Designing a minibinder against 3-demethylubiquinone-9 3-methyltransferase

A tryptophan stands out on the stretch of beta sheet that concerns us here, with an isoleucine beside it and a methionine, a leucine and several threonines on the surface nearby. It belongs to our target, 3-demethylubiquinone-9 3-methyltransferase, and facing it is a helical minibinder of 66 residues. Every structure and binding effect we discuss is computed rather than measured.

The target sequence is: MTVIYPYLTFENAKEAMTYYEQDFGAQIIYHEALTKEQAESLGLPVDQLSQTTMRGEIMIAGQKIICADATMGNPQTSTLISILLDFEEEEDKARDLFNRLAKSENQRVTVPFGDWILNNVMGQVVDKYGITWLISANKQG

The starting binder is: DEVSEETLRKVEKFIDKASRVVALALGEAEDEDEEVKELASYLRSEEDVDAFRNFAMAVIWKALRQ

Folding the sequences together gives this model.
């Protein structure tokens, strides 16, 4: 059985998971730090292992997302991949999340939440780490 | 199973609006429409303009899906 998860890589994933908890209402459901052996094998410091993230898991709008530290490179963002949160018939939940995100400077609104063609309501934000989120629903009567 | 003429007109009108937003945001044209100016005001970089183009395509595809 095959599943797909967004796998997000950060300079400090523990800090990023806290950000998503605070700003997106994410639930942190799992965190595993690097072991000493793993850090040594990667040439990384071993003096603050608890602040590292081998694998983190958060839930946003009922969807699991994996978070991990960038150990071998610099994370880059692009417009090639975006995350679409399609709330389907739950317009109020989509609007509530968008309004929450629009209240703080941590997210940059690039398209305000509004009515588009037919029953499409949608807005777009770029988060603190440069990830683009489309927040979409079907307009309710 | 076919897209209505009304929907096609709305899509065409939206494509025109989206093109004008991009042109204004890039400094390639002026535009007097208040909605176009408002939408363009959110776009502060070439990355934002690219994200807006992707957004526009998502709107169009949802409208044309049958």
């Amino acid at each position: 059985m095959t599943v797909i998860y967004p796998y997000l890589t950060f300079e400090n994933a523990k800090e990023a998971m806290t950000y998503y908890e605070q700003d997106f209402g994410a639930q942190i459901i799992y965190h595993e730090a690097l072991t000493k052996e793993q850090a040594e094998s990667l040439g990384l410091p071993v003096d603050q292992l608890s602040q590292t993230t081998m694998r983190g898991e958060i839930m946003i709008a009922g969807q699991k997302i994996i978070c991990a530290d960038a150990t071998m490179g610099n994370p880059q963002t692009s417009t090639l991949i975006s995350i679409l949160l399609d709330f389907e018939e739950e317009e109020d939940k989509a609007r509530d999340l968008f309004n929450r995100l629009a209240k703080s400077e941590n997210q940059r609104v690039t398209v305000p939440f509004g009515d588009w063609i037919l029953n499409n309501v949608m807005g777009q934000v770029v988060d603190k780490y440069g990830i683009t989120w489309l927040i979409s629903a079907n307009k309710q009567g | 199973d076919e897209v209505s003429e009304e929907t096609l007109r709305k899509v065409e009108k939206f494509i025109d609006k989206a093109s004008r937003v991009v042109a204004l945001a890039l400094g390639e044209a002026e535009d007097e429409d208040e909605e176009v100016k408002e939408l363009a005001s959110y776009l502060r970089s070439e990355e934002d303009v690219d994200a807006f183009r992707n957004f526009a395509m998502a709107v169009i595809w949802k409208a044309l899906r049958q």

The binder lays its third helix across the sheet, with F55 against the target's W116 and D48 in a salt bridge with the target's R108. We build each candidate from the best design so far, the incumbent, and judge it against that design.

We begin with L39Y+D50A, which may render the binder less potent, by prediction, than the starting design. In helix 2, tyrosine rests on the target's P112 and W116 as leucine does, and in helix 3, alanine keeps aspartate's contact with the target's T79. These contacts leave the decline unexplained, and we keep neither replacement.

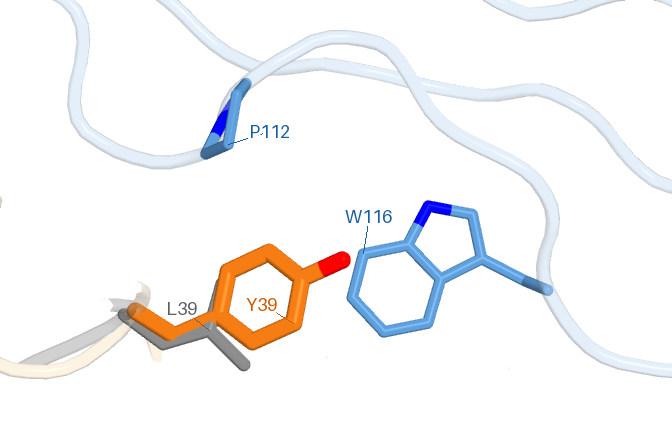
L39Y beside the target's P112 and W116, with the old side chain gray, the new one orange and target residues blue. The close-ups each come from a single predicted structure, whose polar contacts are dashed; a bond that most other predictions lack is treated as absent in the text.

Should K10L+E47R be made, recognition of the target is expected to improve. In helix 1, leucine settles against the target's I117, which lysine only grazes. In helix 3, glutamate hardly reaches the target, whereas arginine lies along its T77 to T79 loop and hydrogen bonds to T77 and the backbones of S78 and G130. Either replacement could be responsible, and both enter the incumbent.

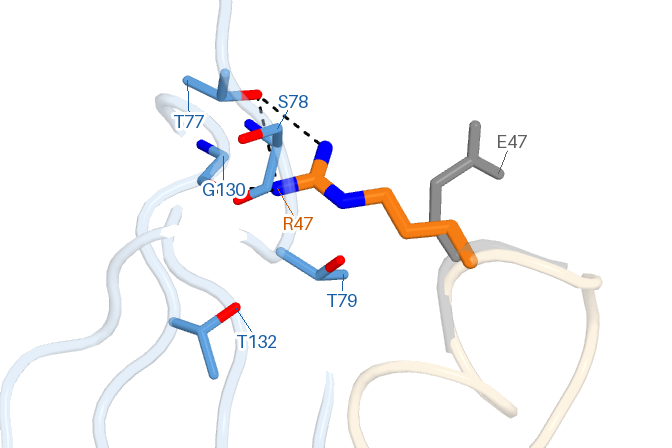
E47R with the target's T77, S78, T79 and G130.

R47G+D48W is predicted to weaken binding greatly. The candidate cannot be placed reliably on the target, so we have no new contacts to read. It gives up both the hydrogen-bonding arginine and the charge that pairs with the target's R108, and glycine may also loosen the helix. The incumbent stays.

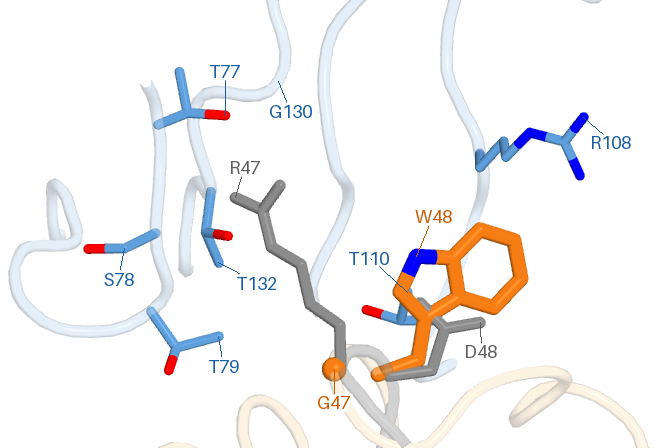
R47G+D48W with the target's T77, T79, R108 and T110.

D50A+A51L may make the binder more potent in the predictions. Position 50 still touches the target's T79. Position 51 keeps its backbone hydrogen bond to the target's Q124, while the longer leucine now reaches T79 and T132. Filling that space plausibly outweighs the binder's R47 letting go of the target's S78 and T79, although we cannot separate the replacements. We carry both forward.

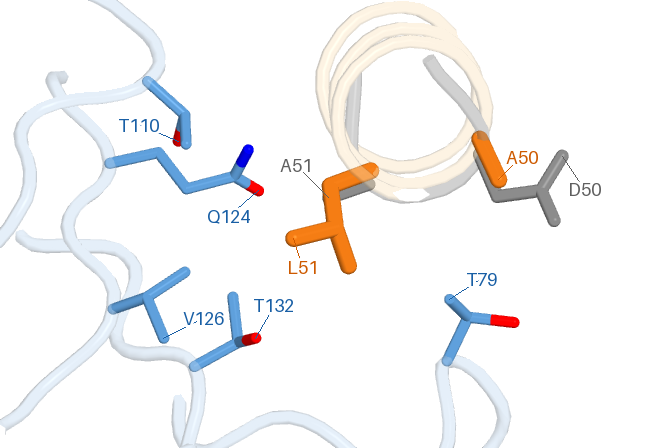
D50A+A51L with the target's T79, Q124 and T132.

Should we make L10M+N54R, predicted recognition deteriorates sharply. Methionine touches the target's L118 as well as I117. Arginine, in helix 3, keeps asparagine's hydrogen bond to the target's T79 backbone and adds bonds to the L80 backbone and to S82. The binder's K62 loses its bond to the target's N138, but the contacts hardly account for so large a fall. We discard the pair.

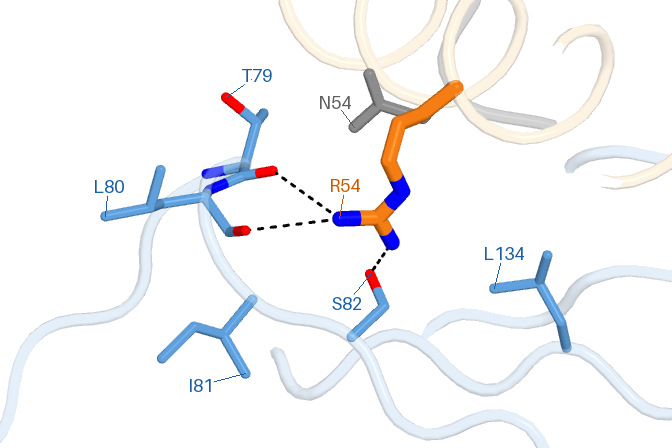
N54R with the target's T79, L80 and S82.

V59T+A63M greatly weakens computed binding. In helix 3, valine covers the target's W116, I117 and M122, while threonine retains only I117, which position 63 touches before and after. A hydroxyl may be unwelcome on this greasy patch, or methionine may crowd it, since the binder's L10 also leaves the target's I117. The incumbent holds.

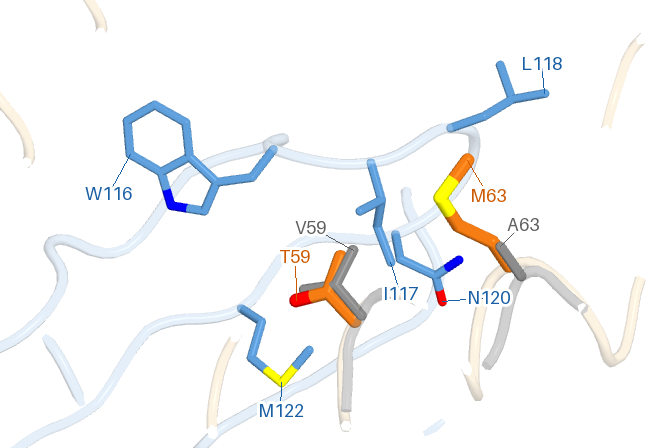
V59T+A63M with the target's W116, I117 and M122.

D48N+L51V may leave the binder far less potent than the incumbent, as modelled. Asparagine rests on the target's T110, and the salt bridge to R108 is gone. Valine keeps leucine's partners and also presses on the target's T110 and Q124. The missing charge is a natural suspect, though valine also suits a helix less well. We keep neither.

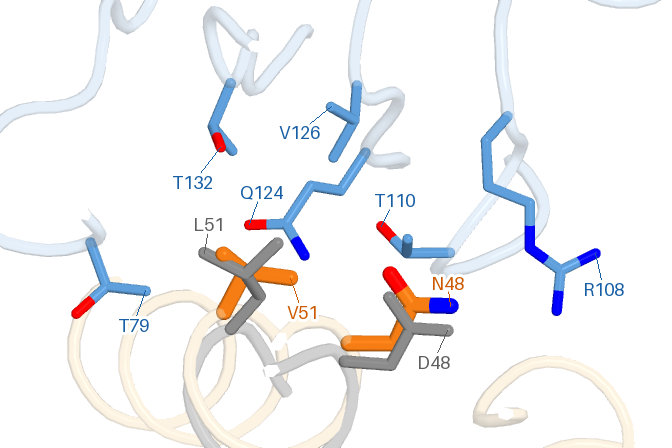
D48N+L51V with the target's R108, T110, Q124 and T132.

Should L10E+V59L be made, recognition is expected to continue essentially unaltered. Glutamate largely withdraws from the target's I117, while leucine at 59 keeps the target's W116, I117 and M122 and adds N120. A loss and a gain may cancel, or both may be small. The incumbent remains.

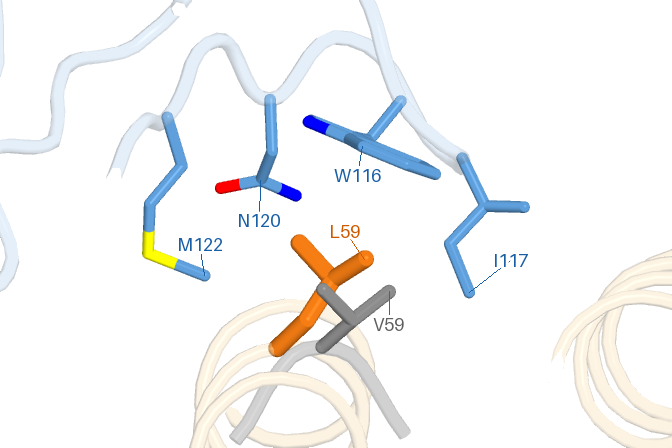
V59L with the target's W116, I117, N120 and M122.

D16E has no appreciable effect on predicted binding. Neither acid at this helix 1 position makes lasting contact with the target, which is probably why, and we retain aspartate.

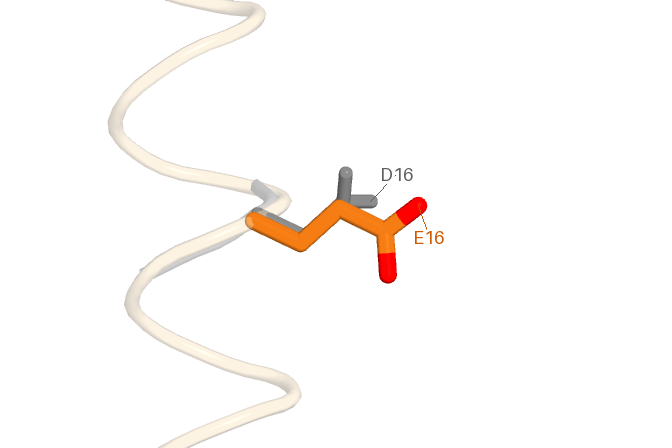
D16E, with no target residue near enough to draw.

F55L may render the binder much less potent, according to the prediction. Leucine meets the same target residues as phenylalanine: V111, W116, M122, G123, Q124 and L134. Having the same neighbors, however, need not mean fitting them equally well, and the broad aromatic ring presumably fills this central space more completely. Phenylalanine stays.

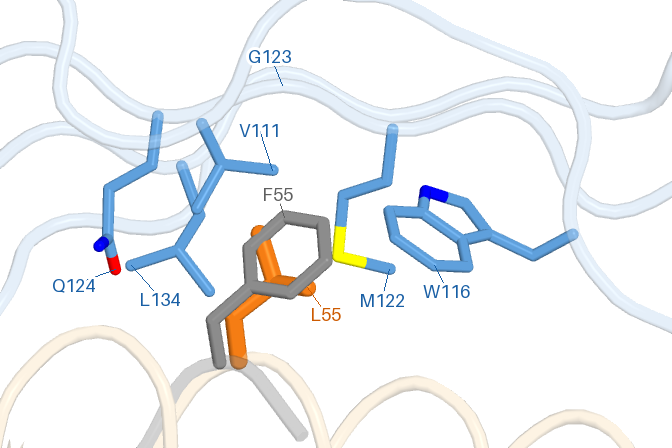
F55L among the target's V111, W116, M122, G123, Q124 and L134.

Should we introduce R47T+L51Q, modelled recognition deteriorates. Threonine loses arginine's hydrogen bonds to the target's T77 and G130 backbone, though it also removes a positive charge near R108. Glutamine preserves leucine's contacts and adds hydrogen bonds to the target's S82 and T132. Those bonds may not repay the cost of taking an amide out of water, or the arginine may be missed. We set both replacements aside.

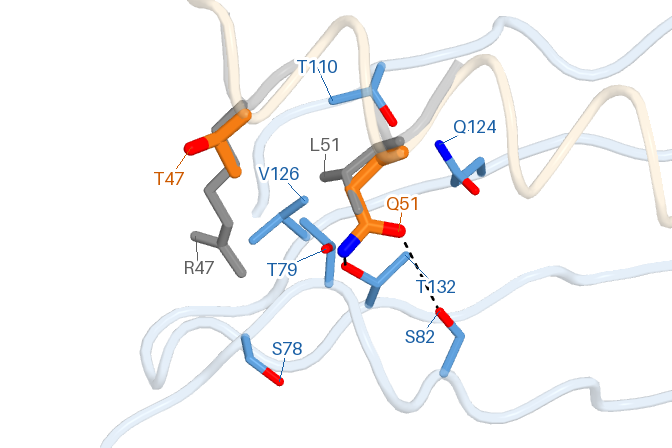
R47T+L51Q with the target's T79, S82, Q124 and T132.

A50L leaves computed binding about the same. Leucine touches the target's T79, as alanine and aspartate do, so extra bulk here seems to buy little. We stay with alanine.

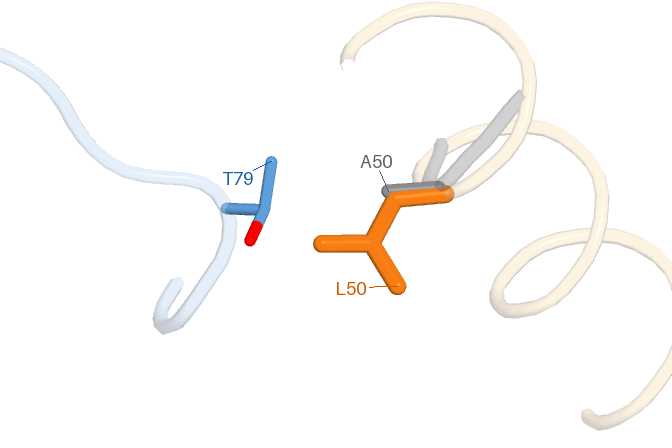
A50L beside the target's T79.

L39R may lower the binder's predicted potency. Arginine remains against the target's W116 but loses P112, suggesting that a compact nonpolar side chain fits these rings better than a long charged one. Leucine is retained.

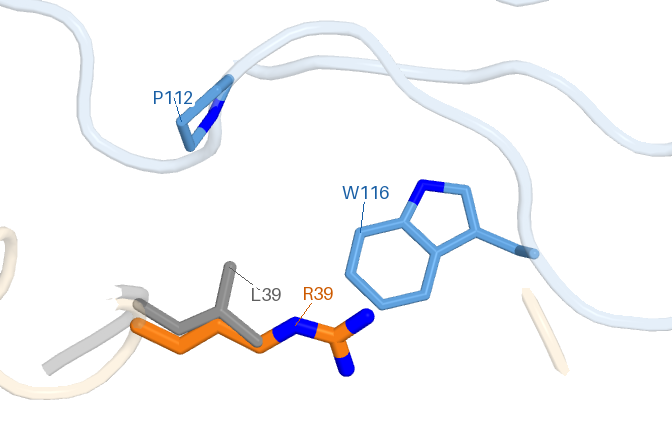
L39R with the target's P112 and W116.

Should F14Y+L43H be made, recognition is expected to deteriorate. In helix 1, tyrosine keeps phenylalanine's contacts with the target's W116 and I117 but brings a hydroxyl toward nonpolar surroundings. In the binder's loop, histidine loses leucine's faint touch on the target's T110. Either could be costly, and the incumbent stands.

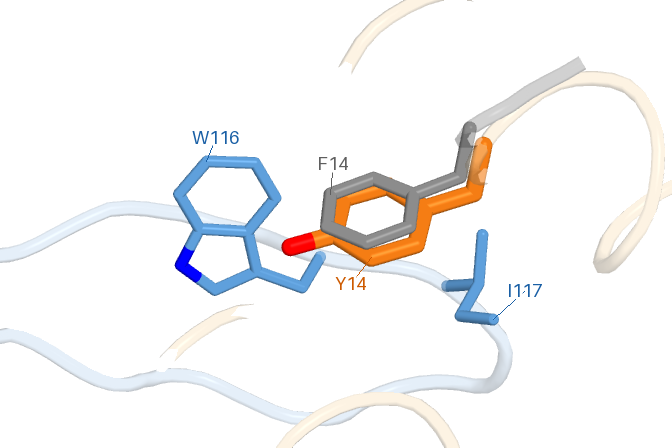
F14Y with the target's W116 and I117.

V11A+D48N weakens modelled binding severely. Position 11, in helix 1, only brushes the target's I117 either way, while asparagine trades the salt bridge with the target's R108 for a hydrogen bond. D48N again accompanies a large decline, which points toward the charge, although we have not seen that replacement alone. Neither is kept.

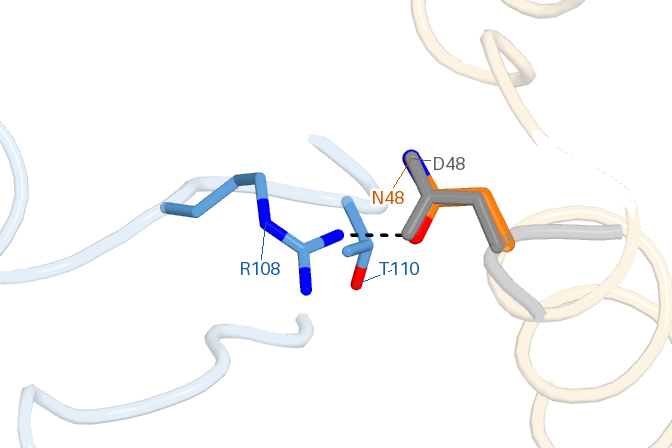
D48N with the target's R108 and T110.

A58V may render the binder more potent than the incumbent, as computed. From helix 3, alanine scarcely reaches the target's M122 and L134, and valine sits against both. Nearby, the binder's W61 gains contact with the target's L84, and the binder's K62 exchanges its bonds to the target's N120 and N138 for a salt bridge with D86. That bridge also appears in poorer candidates, so the filled hydrophobic gap is the likelier explanation. We adopt valine.

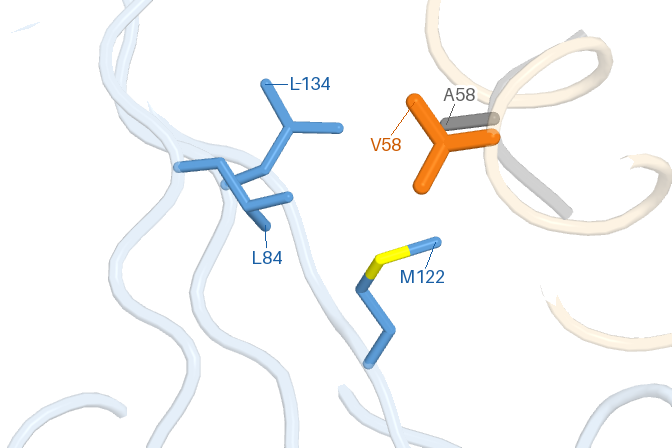
A58V with the target's L84, M122 and L134.

Our best design therefore carries K10L+E47R+D50A+A51L+A58V. It is predicted to be far better than the start, and its interface is modelled with confidence.

Its sequence is: DEVSEETLRLVEKFIDKASRVVALALGEAEDEDEEVKELASYLRSERDVALFRNFAMVVIWKALRQ

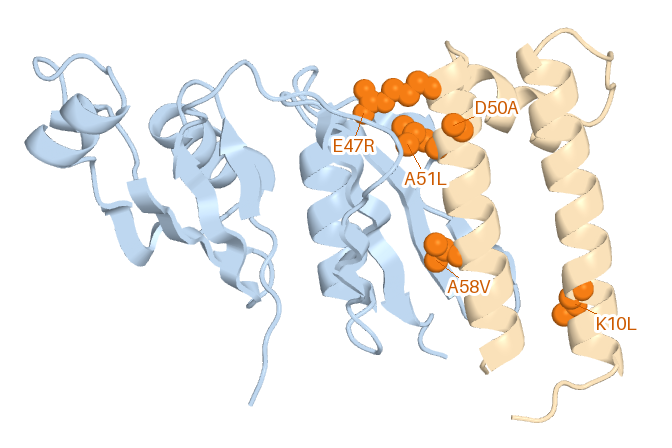
The final complex, with the target pale blue, the binder pale orange and side chains that differ from the start as orange spheres.

So what does this target want from a binder? The predictions favor a helix with a closely fitted nonpolar face: phenylalanine at 55 in the center, valine at 58 over the target's M122 and L134, and probably leucine at 51 and valine or leucine at 59. Around the target's W116, they favor leucine at binder position 39 and, less certainly, phenylalanine at 14. At the edge, paired replacements suggest an aspartate at 48 facing the target's R108 and an arginine at 47 reaching the target's backbone, while binder positions 16 and 50 tolerate the single replacements we see.

The predictions discourage shrinking the central ring, removing the charge at 48, and bringing polar groups onto the nonpolar face, even when those groups offer extra hydrogen bonds.